The site on this calcium-binding protein from Cyanophyceae poses a mixed chemical problem. Its short strands and glycine-rich loops place acidic and basic side chains beside hydrophobic ones and stretches of accessible backbone. A partner has to accommodate all of them in a small area, and the one considered here is a helical minibinder of 66 residues.

Target sequence: MGTRGRDTIRGFAGNDTISGLTGNDQLLGDEGNDSLLGGAGNDRLFGGVGNDRLVGDVGTDFLSGGTGDDVFESGAGNDRITTGSGRDRIALSRGNGFDRLTDFRNKLDKIDLVGIRFNQLTLSQQGRDVLVKLGNTNVLLIENISQSSIDRTDFV

Starting binder: DRFLLNMYLKMFDRLAKRGASVSEYNKVMESFYEVYKAGKVTKEQFRELKKRRFKLVIRVRRERDQ

Predicted complex (target, then binder):
């Protein structure tokens, strides 16, 4: 499926707040510490340079932090998160669907448990990836990492 | 002191009047960004045009998506 009807909205320099509202949009924070809200639809969010906050909200979203210490809240739907460089935090809460975390780096990035205790999670190695379950529900796939590299200290 | 900012605000008004696309607003904003990087407008003036662009773009999207 193409990206028909997709708008691109850029923040340029400065600390910006950008909302896509509805529709399948591309949001570019560029430079500065930006706050990007995708809204409804299948959105692509790019934080850029700086410490950015990326919120996918509803839909199948792609979130990329770029450089800097970024914060991610994927929202409902099956989302894909690329944290980029820096010390990044990814919120994990009930109702976030099944998300993919493409480049998590243990000891640098953190998974922020919102309304979830670590002992409620089950981690298992699935090929090259780590599957995270909440009870019997798949909630996160951490790609290209060994389960032996991940422990309680990667969660906050 | 507001001459350049006002010129670009008028460009946005013209774009709004003829029902311009989001892409057309982005192109004007790119031009103003070069003016800002050259030090010819203040940070506050740059923010002012960005804020206007976001308001106009939201209107374009709402009308298109109805």
């Amino acid at each position: 499926m193409g990206t028909r009807g997709r708008d691109t909205i850029r923040g340029f320099a400065g600390n910006d707040t950008i909302s896509g509202l509805t529709g399948n949009d591309q949001l570019l924070g560029d430079e500065g510490n930006d706050s990007l809200l995708g809204g409804a639809g299948n959105d692509r969010l790019f934080g850029g340079v700086g410490n950015d906050r990326l919120v996918g909200d509803v839909g199948t979203d792609f979130l990329s932090g770029g450089t800097g210490d970024d914060v991610f809240e994927s929202g409902a739907g099956n989302d894909r998160i690329t944290t980029g460089s820096g010390r990044d935090r990814i919120a994990l809460s009930r109702g976030n669907g099944f998300d993919r975390l493409t480049d998590f780096r243990n000891k640098l990035d953190k998974i922020d448990l919102v309304g979830i205790r670590f002992n409620q999670l089950t981690l298992s190695q699935q090929g090259r990836d780590v599957l995270v379950k909440l009870g019997n529900t798949n909630v996160l796939l951490i790609e290209n990492i060994s389960q032996s590299s991940i422990d309680r200290t990667d969660f906050v | 002191d507001r001459f350049l900012l006002n010129m670009y605000l008028k460009m946005f008004d013209r774009l709004a009047k003829r029902g311009a696309s989001v892409s057309e607003y982005n192109k004007v904003m790119e031009s103003f960004y070069e003016v800002y990087k050259a030090g010819k407008v203040t940070k506050e003036q740059f923010r002012e045009l960005k804020k206007r662009r976001f308001k106009l773009v939201i209107r374009v999207r709402r009308e298109r998506d109805q």

All structures and binding changes described here are computational predictions, not experimental observations. Each candidate is made from the reference, the best design up to that point, and is compared with it.

## Candidate 1: position 36

Predicted binding to the target is impaired under Y to A at position 36. The binder's Y36, in helix 2, only grazes target A13, and the alanine variant has no reliable docked structure. So light a contact does not readily explain the loss, though the ring may also support the binder's own fold. Y36 stays.

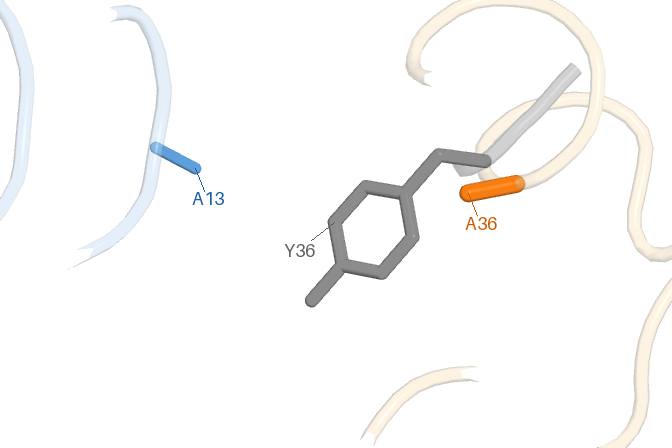
Y to A at position 36 near target A13, with the old side chain in gray, the new one in orange and target residues in blue. Here and below, any dashes link polar atoms that lie close in one sampled model; some don't hold up in repeat predictions, and the text doesn't count them.

## Candidate 2: position 61

With R to I at position 61, the binder is expected to bind less tightly. In helix 3, R61 lies against target D7, forms salt bridges with D7 and D25, and hydrogen-bonds to the backbone of G20 and T22. The variant cannot be placed with confidence. Isoleucine offers this acidic patch neither a charge nor a side-chain donor, which probably accounts for the result. The mutation is dropped.

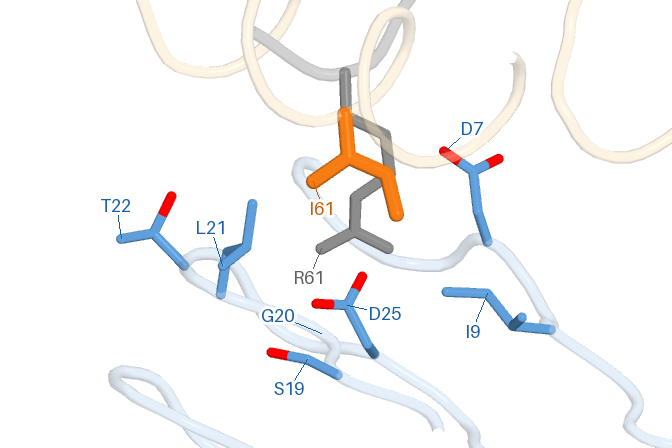
R to I at position 61, with target D7, G20, T22 and D25.

## Candidate 3: position 29

Here M to N at position 29 is examined. Modelled binding is greatly diminished by it. The binder's M29 rests on target F12, a loop residue that several binder side chains surround. Asparagine is shorter and polar, probably a poor cover for an aromatic ring, and it yields no dependable complex. M29 is retained.

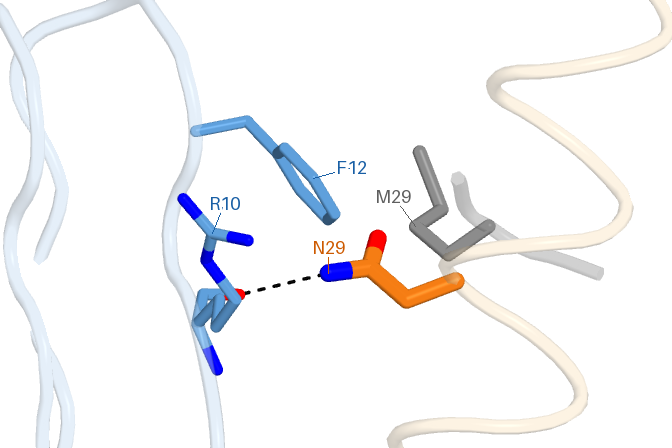
M to N at position 29, with target R10 and F12.

## Candidate 4: position 50

Following K to R at position 50, the complex shows severely impaired binding in the prediction. The binder's K50 donates hydrogen bonds to the backbone of target G11 and A13 and pairs with D16. Arginine keeps the charge, yet its binding mode is uncertain. The likely requirement is geometric, with a compact ammonium group fitting among these oxygens where a broad, flat guanidinium does not. The reference is unchanged.

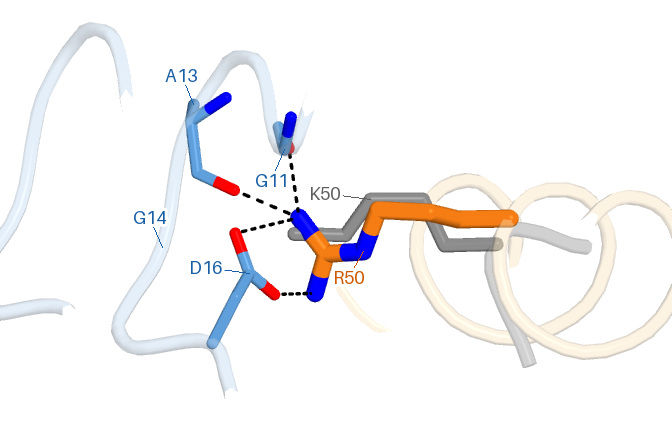
K to R at position 50, with target G11, A13, G14 and D16.

## Candidate 5: position 33

For Y to K at position 33, the computed binding outlook is strongly negative. The ring of the binder's Y33 lies against target F12, whereas the lysine variant finds no convincing placement. Replacing a broad surface with a flexible, charged chain plausibly disrupts the packing around F12. Tyrosine is kept.

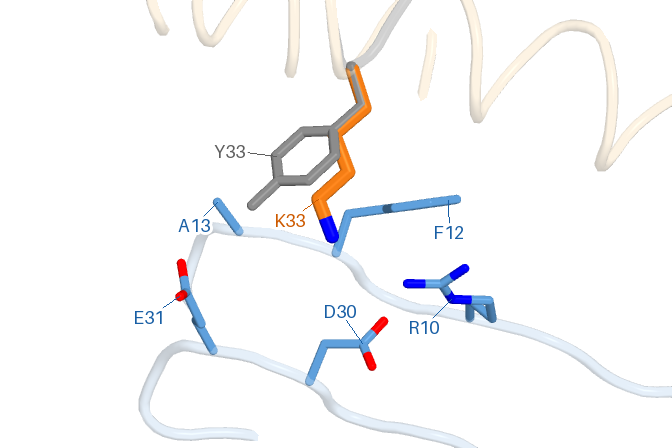
Y to K at position 33, with the variant laid onto the earlier design's pose near target R10, F12, A13 and E31.

## Candidate 6: position 46

Predicted binding is heavily impaired under F to R at position 46. The binder's F46 meets target F12 from helix 3, complementing the contacts from helix 2. With arginine, the model cannot settle on a complex. Losing the ring and bringing a charge into a hydrophobic cluster may both contribute. The mutation is discarded.

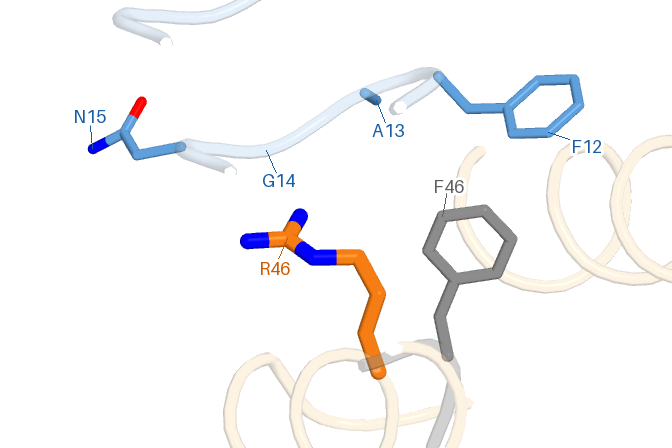
F to R at position 46, with target F12, A13, G14 and N15.

## Candidate 7: position 58

With I to Y at position 58, the binder is expected to bind more tightly. The binder's I58 contacts only target L21. Tyrosine keeps that contact, extends the packing to S19 and hydrogen-bonds to the S19 backbone. A longer side chain with a polar tip appears to suit a spot where a leucine adjoins an accessible strand. This candidate becomes the reference.

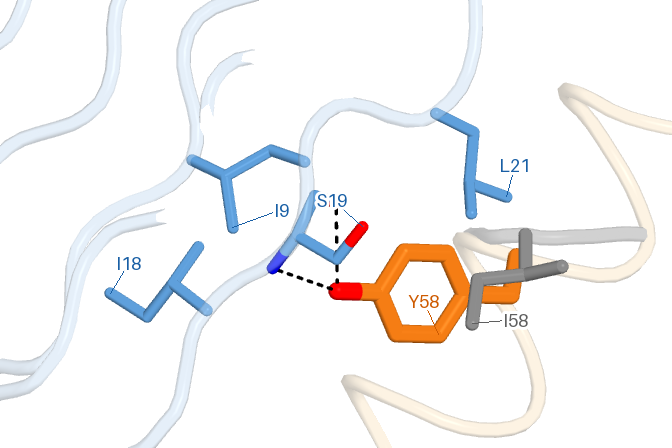
I to Y at position 58, with target I9, I18, S19 and L21.

## Candidate 8: position 33

Here Y to G at position 33 is examined. Computed binding is diminished by it. Glycine removes the side chain that covers target F12, and no trustworthy docking results. It may also loosen helix 2. Since lysine and glycine both fare poorly, the missing ring is the simplest shared explanation. Y33 remains.

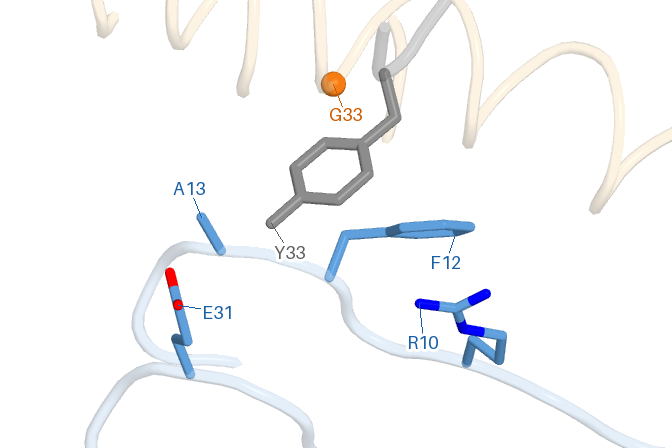
Y to G at position 33, with target R10, F12, A13 and E31.

## Candidate 9: position 54

Following F to Y at position 54, the complex shows essentially unchanged predicted binding. Either ring sits against target I9 and I18, so the added hydroxyl seems tolerated without being useful. Elsewhere, the binder's Y58 loses its hydrogen bond to target S19, with no evident net cost. The reference keeps F54.

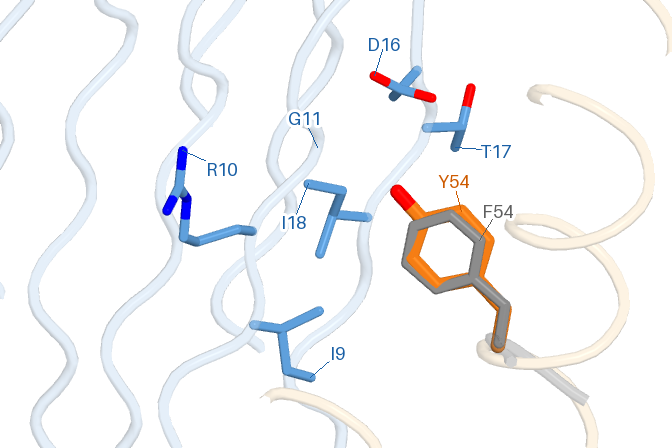
F to Y at position 54, with target I9, I18 and neighbouring residues.

## Candidate 10: position 64

For R to K at position 64, the modelled binding outlook is negative. Near the end of helix 3, R64 forms a salt bridge with target D7, while lysine makes no persistent contact with the target. Charge alone is apparently insufficient, and the bridge may depend on arginine's longer reach. R64 stays.

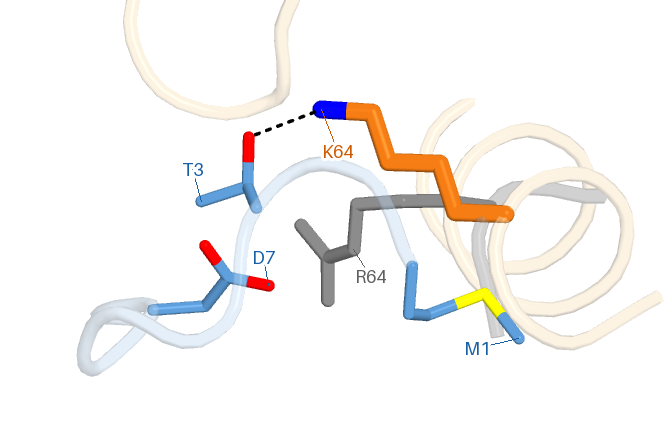
R to K at position 64, with target M1, T3 and D7.

## Candidate 11: position 22

Binding to the target is predicted to be impaired under V to A at position 22. The binder's V22, in helix 2, leans on target D7, and the alanine variant has no well-defined placement. Even a charged residue offers carbon atoms to pack against, and alanine may be too small to reach them. Valine is retained.

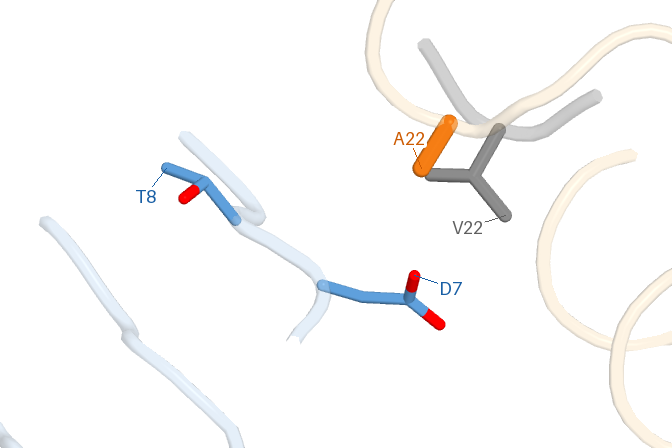
V to A at position 22, with target D7 and T8.

## Candidate 12: position 64

With R to E at position 64, the binder is expected to bind less tightly. The glutamate gains a salt bridge with target R4, but it gives up the one with D7 and places a negative charge near that aspartate. Repulsion may add to the cost, although the lysine result suggests that losing the D7 bridge is enough. The mutation is not adopted.

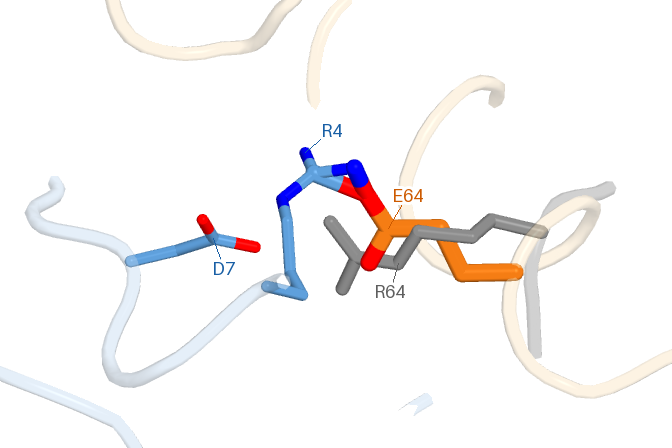
R to E at position 64, with target R4 and D7.

## Candidate 13: position 61

Here R to K at position 61 is examined. Predicted binding is enhanced by it. Lysine preserves arginine's salt bridges to target D7 and D25, its hydrogen bonds to the G20 and T22 backbone, and its packing against D7 and I9. It also lies against G20. Together with the isoleucine result, this suggests a pocket that needs a positive donor and accommodates a compact one more snugly. K61 joins Y58 in the reference.

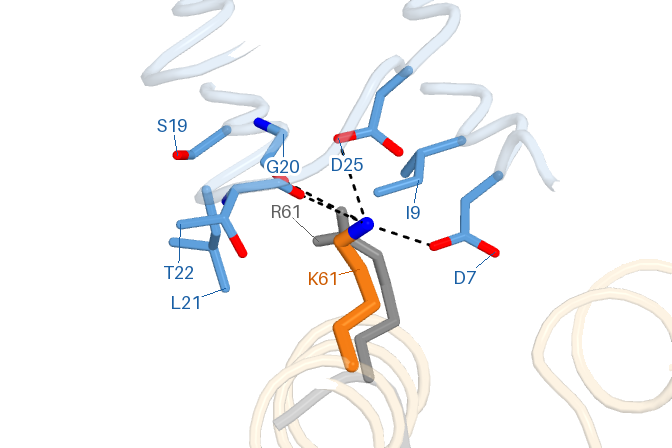
R to K at position 61, with target D7, I9, G20, T22 and D25.

## Candidate 14: positions 23, 26 and 53

Following S to E at position 23, N to M at position 26 and R to L at position 53, the complex shows improved binding in the model. Position 23 has no lasting target contact before or after. The binder's N26 hydrogen-bonds to the backbone of target T8, whereas M26 packs against I9 and F12. Its R53 hydrogen-bonds to the backbone of target R10, whereas L53 just brushes F12. The binder's Y58 also stops packing against target S19 and L21.

Fuller hydrophobic coverage around I9 and F12 may outweigh these losses, but no single mutation can be credited. All three are carried into the new reference.

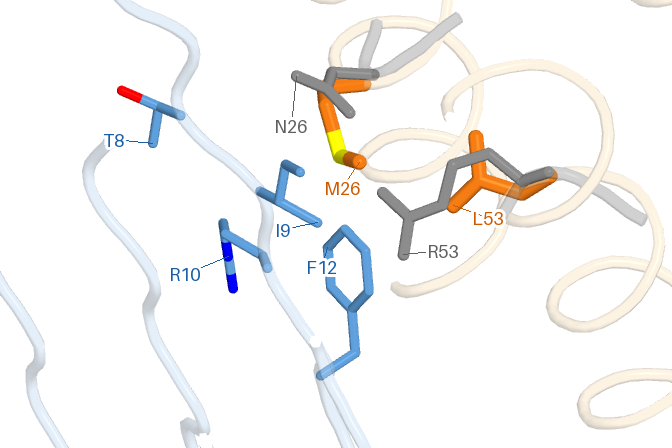
N to M at position 26 and R to L at position 53, with target T8, I9, R10 and F12.

## Candidate 15: position 54

For F to T at position 54, the predicted binding outlook is sharply negative. In the current reference, F54 lightly touches target I9, R10, G11, D16 and I18, while threonine maintains no contact. The penalty is larger than such faint contacts would suggest. Given that tyrosine is tolerated, a bulky ring probably fills space between the proteins that threonine leaves empty. F54 is kept.

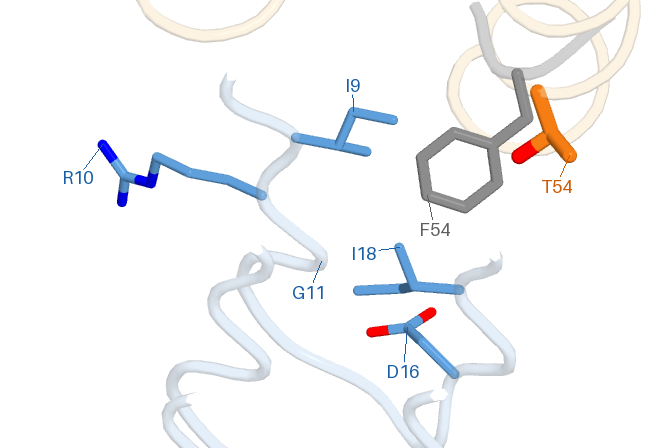
F to T at position 54, with target I9, R10, G11, D16 and I18.

## Candidate 16: position 58

Computed binding is roughly preserved under Y to K at position 58. Tyrosine's hydrogen bond to the backbone of target S19 gives way to lysine packing against L21. Elsewhere, the binder's F54 gains packing against target D16, its M26 loses contact with F12, and its K61 loses contact with I9. These shifts may offset one another, and the S19 bond again looks dispensable. The reference retains Y58.

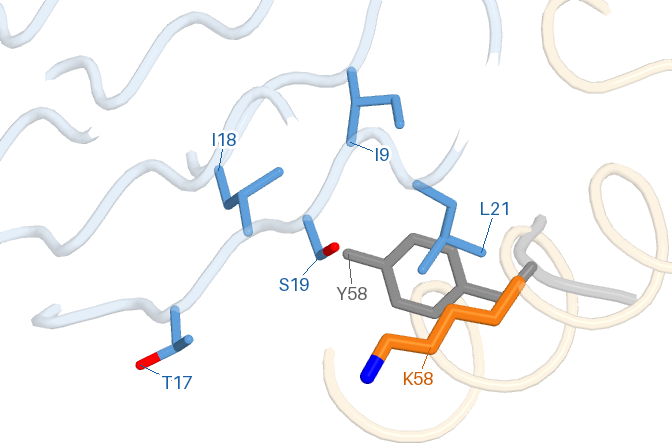
Y to K at position 58, with target I9, S19 and L21.

## Candidate 17: position 50

With K to N at position 50, the binder is expected to bind far less tightly. Asparagine keeps the hydrogen bond to the backbone of target G11 but loses the one to A13 and the salt bridge with D16. New packing of the binder's F54 against D16 does not compensate. With arginine also heavily penalized, this loop seems to require lysine's combination of charge, length and small tip. K50 stays.

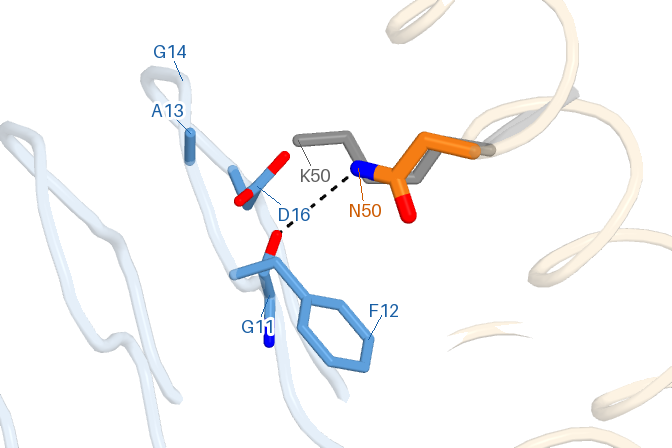
K to N at position 50, with target G11, A13 and D16.

## Candidate 18: position 46

Here F to I at position 46 is examined. Modelled binding is diminished by it. The binder's F46 lies against target F12 and A13, whereas isoleucine holds no stable contact with the target. Hydrophobicity alone is apparently not enough, and the results for both isoleucine and arginine point to the size and shape of the ring. The mutation is dropped.

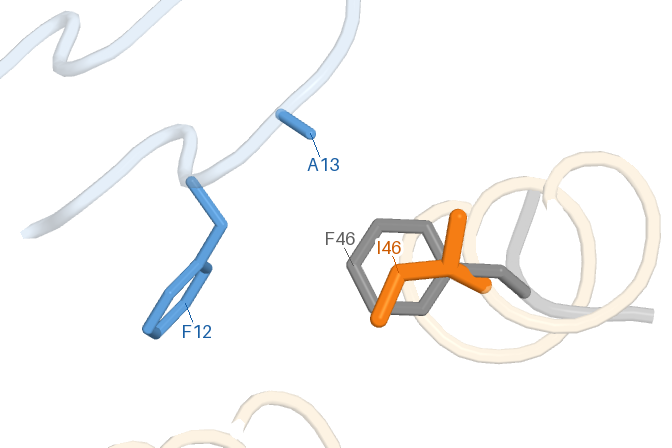
F to I at position 46, with target F12 and A13.

## The resulting design

The best design overall is candidate 14. It differs from the start by S to E at position 23, N to M at 26, R to L at 53, I to Y at 58 and R to K at 61. Its predicted binding is far better than that of the starting binder, and its interface is modelled with confidence.

Final binder: DRFLLNMYLKMFDRLAKRGASVEEYMKVMESFYEVYKAGKVTKEQFRELKKRLFKLVYRVKRERDQ

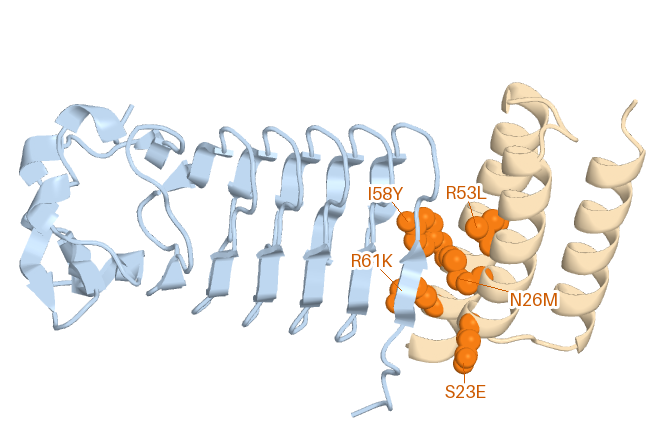
The whole final complex, with the target in pale blue, the binder in pale orange and the side chains that differ from the start as orange spheres.

## What the target wants

The predictions favor a hydrophobic enclosure around target F12, built from binder M26, M29, Y33 and F46. The binder's E30 also lies against that ring while pairing with target R10, and its M26 and V57 cover target I9. Aromatic rings are preferred at binder positions 33, 46 and 54, with either phenylalanine or tyrosine serving at 54. Shrinking these side chains, or putting polar or charged ones at 29, 33 or 46, is disfavored.

The predictions also favor specific positive side chains at the acidic spots. Lysine suits binder position 50, facing target D16 and the G11 and A13 backbone, and position 61, facing D7, D25 and the G20 backbone. Arginine suits position 64, where it reaches target D7 and where both lysine and glutamate do worse. Lysine and arginine should therefore not be treated as interchangeable.

At the margins, binder position 58 does better with tyrosine than with isoleucine and accepts lysine about equally, while D65 meets target R4 and T22. The binder's V22 and Y36 are best left intact, since trimming either to alanine weakens predicted binding despite their modest contacts.